# Shaping a minibinder interface on retinol-binding protein 2

The target is retinol-binding protein 2: MTKDQNGTWEMESNENFEGYMKALDIDFATRKIAVRLTQTKIITQDGDNFKTKTNSTFRNYDLDFTVGVEFDEHTKGLDGRHVKTLVTWEGNTLVCVQKGEKENRGWKQWVEGDKLYLELTCGDQVCRQVFKKK

The starting minibinder is: SPGESLEELLERFQKSESKHMRKTAKNYVEFGVTEEKLEKQLELAKLIKEVMEELYKKVPEPDIKEFVDFLERFIEKQ

Modelled complex:
């Protein structure tokens, strides 16, 4: 496994995104549209500095961070909350904790070969996404 | 109402008596649905109409029906 996550990644599967969104109190109408959409993730990485874009037909979300540096995140285009976000390395896996109203909220992201894996967590719900390098 | 734009409708629905319609309208405005190019708006309108029709079957509130009817007219005008 590698820490290099650079690339354009196209979504290949999206398991339990409905459950994750429901745990975030996303409304019925938005959830039903969102589960139908394929997402593209564009990652520009320089060491521990990340610039990420997650795009779909419905919405786009930009997230920039430095590993090890806590920051304020507004989750615009999802649940709209404000959280304190910290991303760290566990081996070659990015591990993110999003502190705020919801318990056990965060994500893990790692690369294996030409696949990028993203695991989104909120409460007891886990969403597993797989992307393929373009 | 006749002549109302999608943007004007969604703004009005943020004050709807329907809890479902208020939340949906707020999210759609924040997601920038009204800022998209016409071709993308048409694609979204068709998807939204299908979803709102499904919601209406479960929660038959007048403002939800009004939104479905608006989307039908919006799609037909294209």
């Amino acid at each position: 496994m590698t820490k290099d996550q650079n690339g354009t990644w196209e979504m290949e599967s999206n398991e339990n995104f409905e459950g994750y969104m429901k745990a975030l109190d996303i409304d019925f109408a938005t959830r039903k549209i969102a589960v139908r959409l394929t997402q593209t993730k564009i990652i520009t990485q320089d060491g521990d500095n990340f610039k990420t874009k997650t795009n779909s037909t419905f919405r786009n979300y930009d997230l920039d961070f430095t590993v090890g540096v806590e920051f304020d995140e507004h989750t615009k285009g999802l649940d709209g909350r404000h959280v304190k976000t910290l991303v760290t390395w566990e081996g070659n896996t990015l591990v993110c904790v999003q502190k705020g109203e919801k318990e056990n909220r965060g994500w893990k992201q790692w690369v294996e070969g030409d696949k990028l894996y993203l695991e989104l967590t909120c409460g007891d719900q886990v969403c597993r996404q797989v992307f393929k390098k373009k | 109402s006749p002549g109302e734009s999608l943007e004007e409708l969604l703004e009005r629905f943020q004050k709807s008596e329907s809890k479902h319609m208020r939340k949906t309208a707020k999210n759609y405005v924040e997601f920038g649905v009204t800022e998209e190019k016409l071709e993308k708006q048409l694609e979204l309108a068709k998807l939204i109409k299908e979803v709102m029709e499904e919601l209406y079957k479960k929660v038959p509130e007048p403002d939800i029906k009004e939104f479905v009817d608006f989307l039908e007219r919006f799609i037909e005008k294209q």

All structures and outcomes here are computed predictions, with no experiment behind them.

## Side chains along helices 2 and 4

What follows from Phe31→Ser + Leu55→Tyr, in the binder's helices 2 and 4?

Result: The variant is predicted to bind worse than the start. Binder Phe31 originally rests against target Thr30, Phe58, Arg59 and Gly77, and binder Leu55 against target Phe28. The variant cannot be placed reliably, and neither swap can be blamed alone.

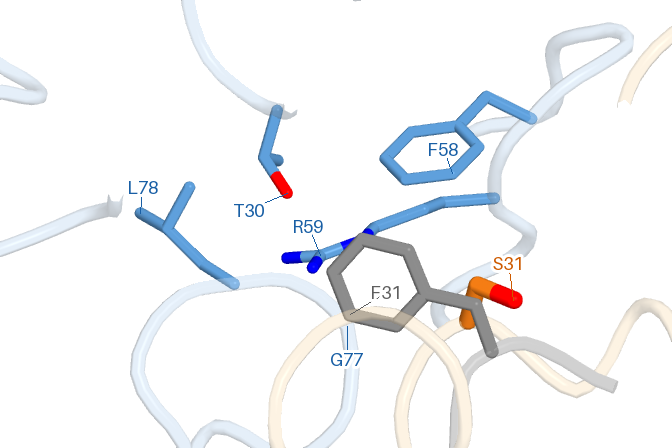
Phe31→Ser, with the old side chain gray, the new one orange, and target Thr30, Phe58, Arg59, Gly77 and Leu78 blue. Each close-up shows one of several predicted models, with close polar atoms joined by dashes; the text counts only contacts that most of the models share.

How about Phe31→Gln + Val51→Asp, in the same helices?

Result: Predicted binding is far worse, and the binder's position is uncertain. Binder Val51 had nestled against target Ala29 and Lys32. Burying a charge there may be costly, though the ring at 31 disappears too.

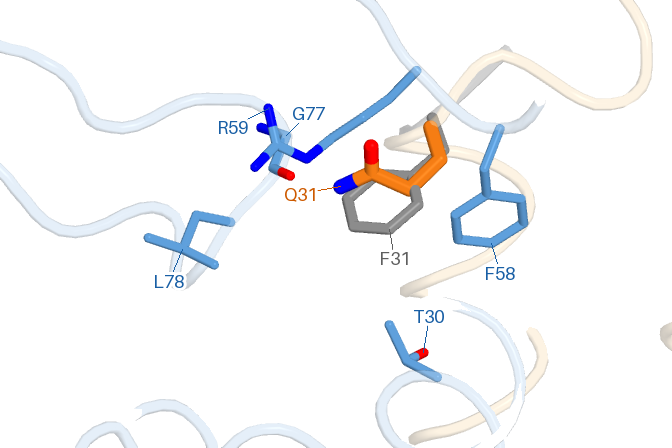
Phe31→Gln, overlaid on the earlier pose, near target Thr30, Phe58 and Arg59.

What does Thr24→Lys do in helix 2?

Result: It is predicted to destabilize the complex greatly. Binder Thr24 had hydrogen-bonded to target Asp27. Lysine offers a complementary charge, yet no dependable arrangement emerges, suggesting that a short hydroxyl group fits better.

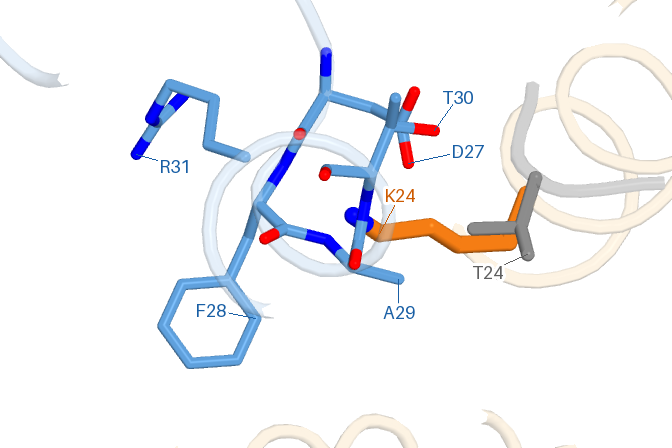
Thr24→Lys, overlaid on the earlier pose, near target Asp27, Ala29 and Thr30.

And a charge reversal in helix 4, Glu54→Arg?

Result: This variant is expected to bind worse. Binder Glu54 had leaned on target Phe28. Arginine might repel nearby target Lys32, but the model is too uncertain to show its contacts.

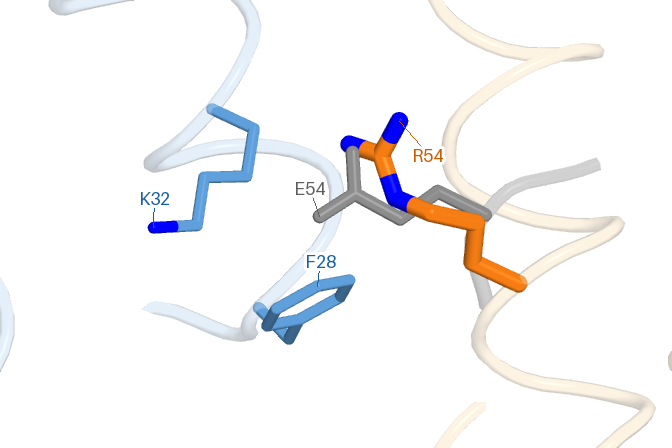
Glu54→Arg beside target Phe28 and Lys32.

What happens when Phe31→Ala trims a helix 2 side chain to a methyl group?

Result: The swap is predicted to stabilize the complex, giving the best design so far. Binder Ala31 retains only target Phe58. Binder Asn27 and Ile48 now reach that ring too, and binder Leu47 gains target Leu37, while binder Tyr28 leaves target Ile33. The benefit may come from this repacking.

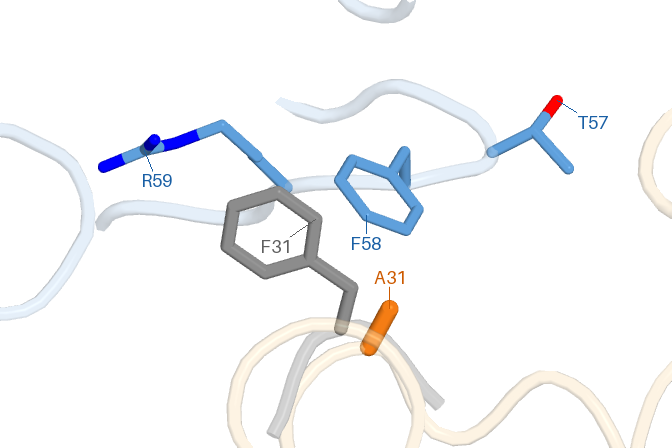
Phe31→Ala, with the old binder overlaid on the new pose, near target Thr57, Phe58 and Arg59.

With Ala31 carried forward, how does Lys23→Arg + Val51→Tyr fare in helices 2 and 4?

Result: It is predicted to bind far worse, with no trustworthy placement. Binder Lys23 had touched target Asp27, and binder Val51 had fitted among target Ala29, Lys32 and Ile33. Tyrosine may crowd that space, but its effect is not isolated.

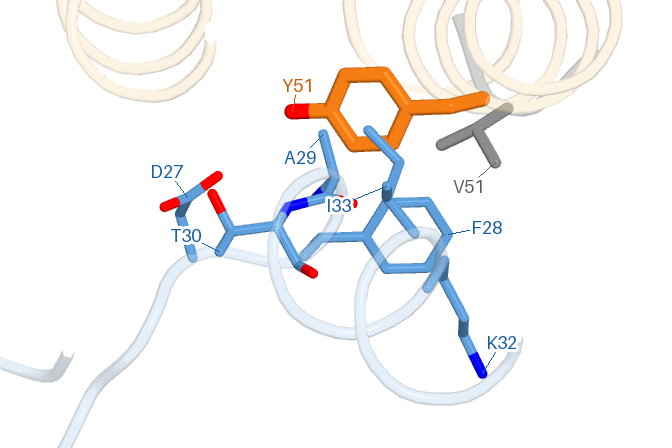
Val51→Tyr, overlaid on the earlier pose, near target Ala29, Lys32 and Ile33.

## Around the target's Phe58 and Arg36

What comes of Leu44→Met in helix 4?

Result: Modelled binding is worse. Methionine keeps the contact with target Phe58 and adds target Thr57, but binder Ile48 loses its hold on Phe58. Extra reach may come at a neighbour's expense.

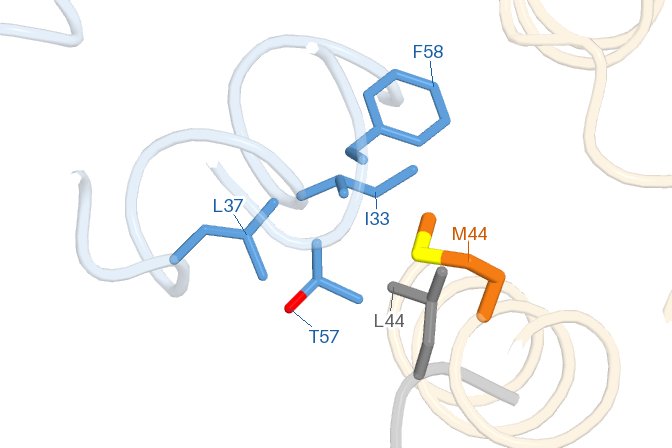
Leu44→Met among target Ile33, Leu37, Thr57 and Phe58.

How does the same helix respond to Glu50→Val + Val51→Tyr?

Result: The pair is predicted to destabilize the complex severely, leaving its geometry unresolved. Valine cannot replace binder Glu50's salt bridge to target Arg36, and tyrosine again adds bulk at 51. Either could contribute.

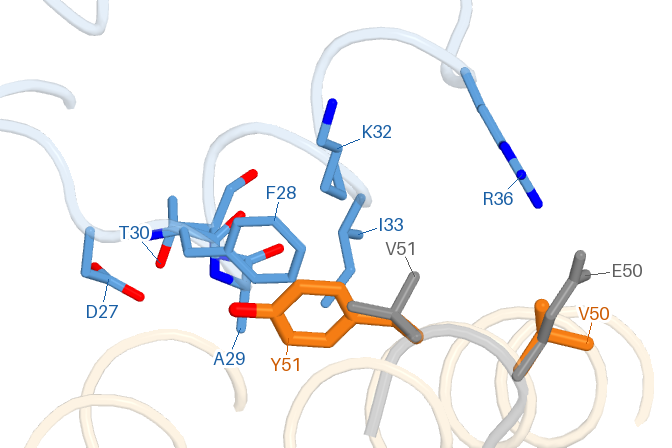
Glu50→Val + Val51→Tyr, overlaid on the earlier pose, near target Lys32, Ile33 and Arg36.

What about an intermediate size in helix 2, Ala31→Leu?

Result: Leucine is predicted to bind worse than alanine. It touches target Gly77 as well as Phe58, and the binder shifts. Hydrogen bonds form to target Asp27 and Thr57, but binder Asn27 leaves target Phe58 and binder Leu47 leaves target Arg36 and Leu37. The lost packing may outweigh the new bonds.

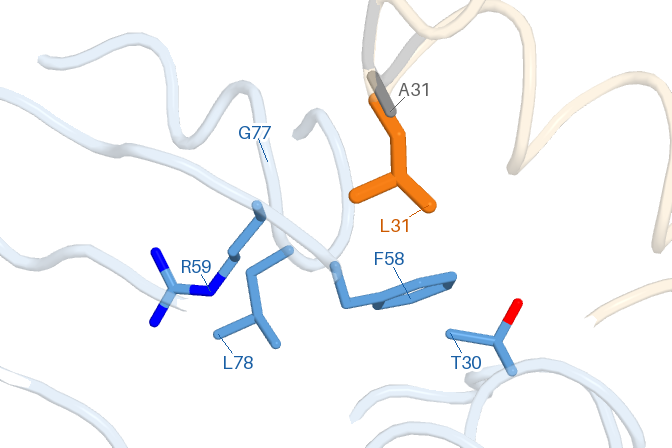
Ala31→Leu, with the old binder overlaid on the new pose, near target Phe58 and Gly77.

Does Val33→Thr, in a binder loop, make a difference?

Result: Far worse binding is predicted, without a reliable docking position. Binder Val33 only grazes target Thr57, so its contacts do not explain such a large effect.

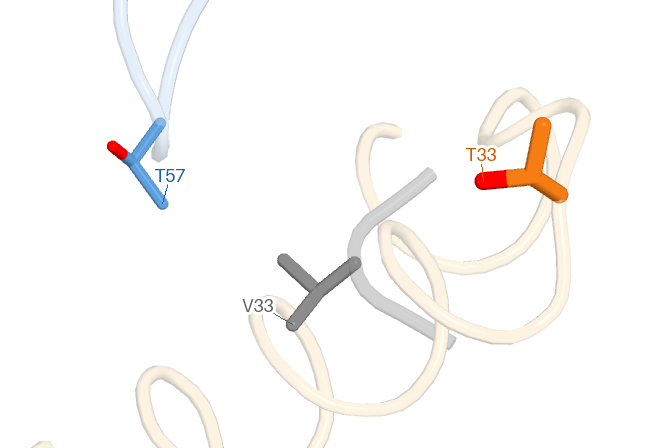
Val33→Thr, overlaid on the earlier pose, near target Thr57.

Where does Ile48→Leu + Glu50→Tyr, in helix 4, lead?

Result: The complex is predicted to be much less stable, and its new contacts are uncertain. Binder Ile48 had sat against target Ile33 and Phe58. The pair changes the branching there while removing the charge that paired with target Arg36.

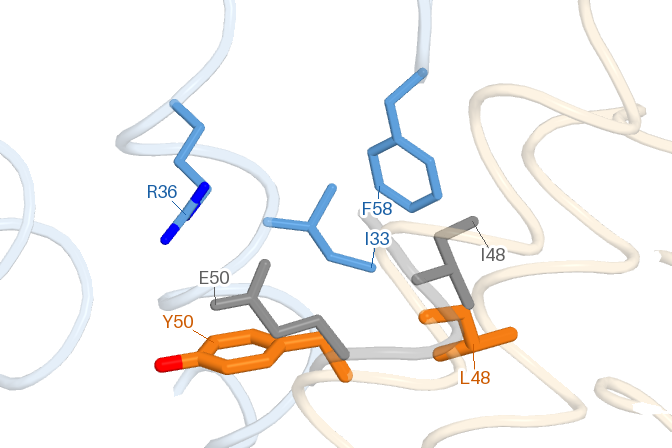
Ile48→Leu + Glu50→Tyr beside target Ile33, Arg36 and Phe58.

## From the target's Asp27 loop to Leu37

What should we expect from Asn27→Arg + Leu47→Trp, in helices 2 and 4?

Result: This variant is predicted to bind far better and becomes the best design so far. Binder Asn27 had hydrogen-bonded to target Thr30 and touched Phe58. Arginine instead lies along target Ile26 and Thr30 and forms a salt bridge with target Asp27. Binder Trp47 offers a broader surface to leucine's partners, target Arg36 and Leu37.

Binder Thr24 also gains a hydrogen bond to target Asp27, and binder Tyr28 one to the backbone of target Ala29. Charge pairing and fuller packing may both help.

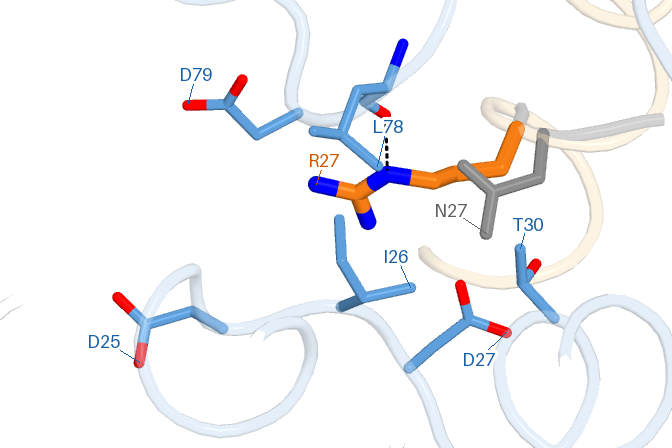
Asn27→Arg, with the old binder overlaid on the new pose, near target Ile26, Asp27 and Thr30.

With both swaps retained, what does Arg27→His do?

Result: It is predicted to destabilize the complex sharply. Histidine still touches target Ile26 and Thr30, but a hydrogen bond replaces the salt bridge to target Asp27, and binder Thr24 and Tyr28 lose target Ala29. A shorter, mostly neutral side chain seems a poor substitute.

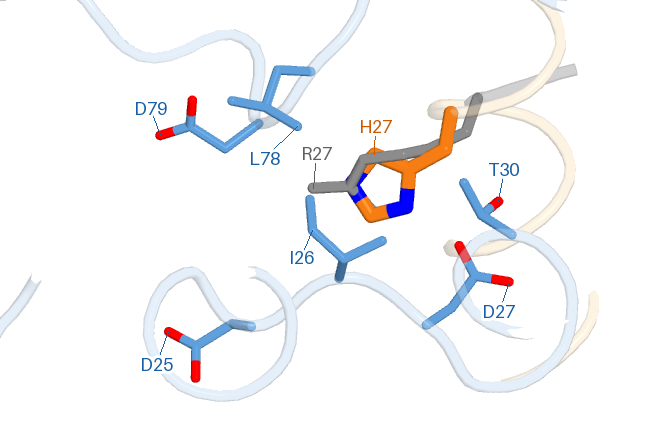
Arg27→His beside target Ile26, Asp27 and Thr30.

## The binder residues facing Thr57 and Phe58

How does a ring in helix 4, Leu44→Tyr, compare?

Result: Computed binding is far worse. Tyrosine adds target Ile33 and Thr57 to leucine's contact with Phe58, while binder Lys37 loses target Phe58 and binder Val51 loses target Phe28. As with methionine, a longer side chain may disturb packing elsewhere.

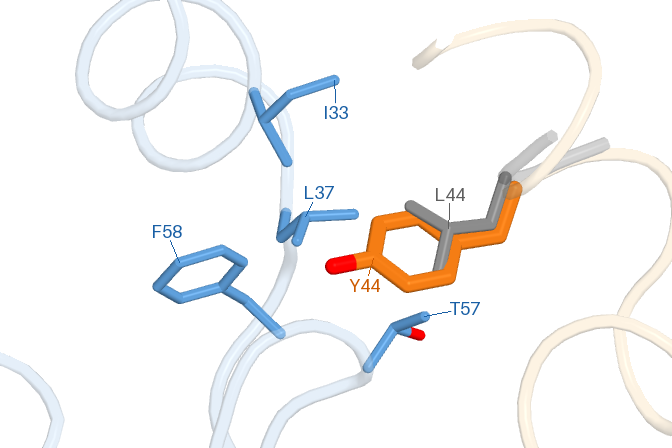
Leu44→Tyr among target Ile33, Leu37, Thr57 and Phe58.

And Ala31→Phe + Gln41→Asn, in helix 2 and a binder loop?

Result: Together they are predicted to stabilize the complex, and both join the best design so far. Binder Phe31 extends beyond target Phe58 to Thr30, Arg59, Gly77 and Leu78. Binder Asn41 keeps glutamine's contact with target Thr57 and adds a hydrogen bond. Alanine was favored earlier, so either the ring suits its changed surroundings or asparagine supplies the gain; this pair cannot tell us which.

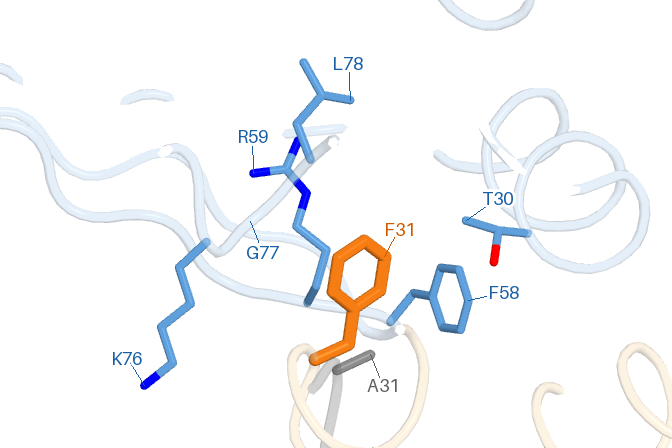
Ala31→Phe among target Thr30, Phe58, Arg59, Gly77 and Leu78.

## The partners of target Arg36 and Asp27

On this background, what is the effect of Trp47→Leu in helix 4?

Result: The variant is predicted to bind worse. Leucine keeps target Arg36 and Leu37 and adds Ile33, but binder Tyr28 trades target Ala29 and Thr30 for Ile33, losing its hydrogen bond. Tryptophan's bulk may help hold that tyrosine in place.

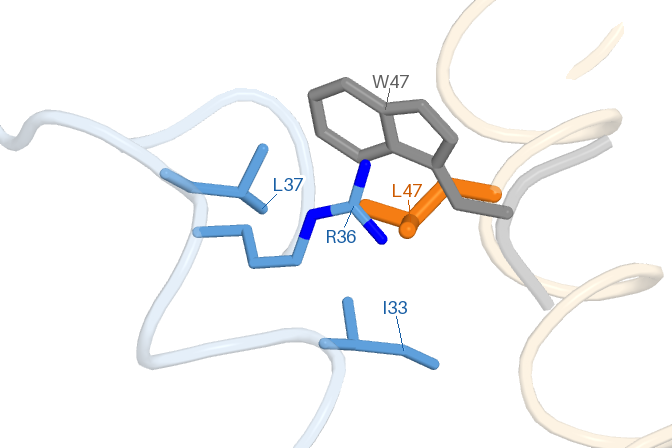
Trp47→Leu beside target Ile33, Arg36 and Leu37.

What if Arg27→Glu reverses a charge in helix 2?

Result: Predicted binding becomes much worse. Glutamate hydrogen-bonds to target Thr30 and the backbone of target Asp27, but the salt bridge is gone and binder Asn41 loses target Thr57. New polar contacts elsewhere apparently cannot compensate. Taken with histidine, this suggests a preference for a long, positive side chain.

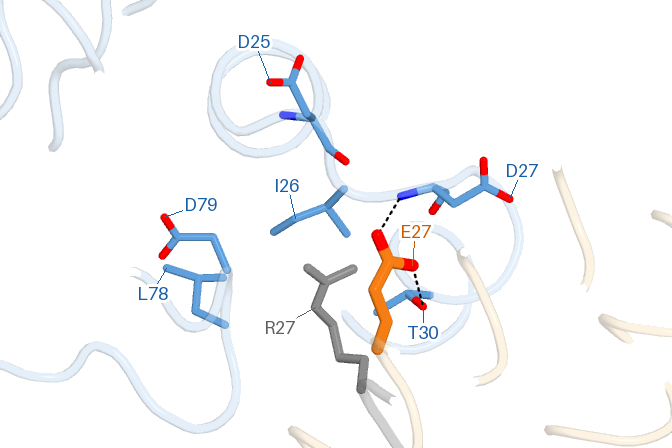
Arg27→Glu beside target Ile26, Asp27 and Thr30.

How does Glu39→Lys + Trp47→Leu fare in helices 3 and 4?

Result: The pair is predicted to destabilize the complex. Neither side chain at binder position 39 touches the target consistently. Leucine again meets target Ile33, Arg36 and Leu37, while binder Thr24 and Tyr28 lose their hydrogen bonds. The decline is consistent with losing tryptophan alone.

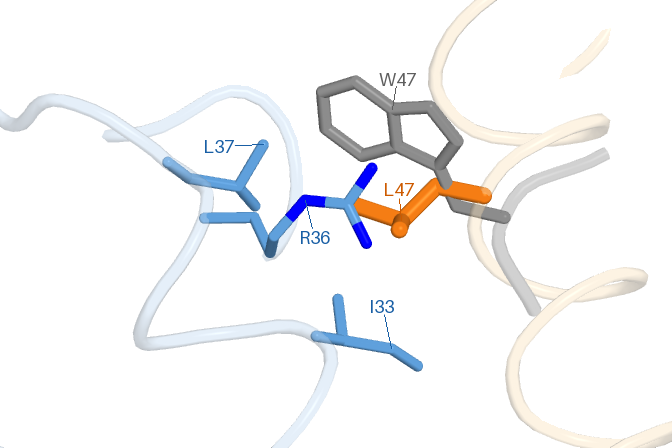
Trp47→Leu near target Ile33, Arg36 and Leu37.

## The whole interface

The best design overall differs from the start by Asn27→Arg + Gln41→Asn + Leu47→Trp. It is predicted to bind far better than the start, with a confidently modelled interface.

Its sequence is: SPGESLEELLERFQKSESKHMRKTAKRYVEFGVTEEKLEKNLELAKWIKEVMEELYKKVPEPDIKEFVDFLERFIEKQ

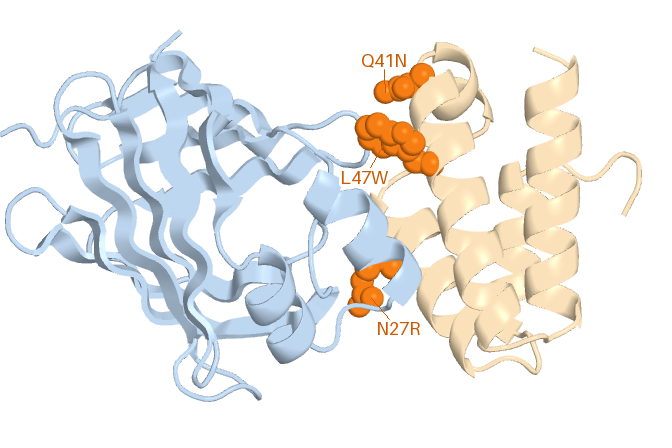
The final complex, with the target pale blue, the binder pale orange and side chains that differ from the start as orange spheres.

So what does this target want from a binder? Around target Asp27, the predictions favor arginine at binder position 27 for a salt bridge and a short hydrogen-bonding threonine at 24. Binder Tyr28 accompanies them, bonding to the backbone of target Ala29.

Along the target's helix, they favor a broad tryptophan at binder position 47. Compact, nonpolar Ile48 and Val51 on the binder, and Glu50 opposite target Arg36, also seem worth keeping, though that evidence comes only from paired swaps.

Near target Thr57 and Phe58, they favor binder Leu44 and Val33, with Phe31 and Asn41 supported as a pair. Position 31 has no simple size rule, since alanine leads on an earlier background.

The predictions argue against histidine or glutamate at binder position 27, lysine at 24, threonine at 33, methionine or tyrosine at 44, and arginine at 54. They also discourage judging a swap by its added contacts without checking what its neighbours lose.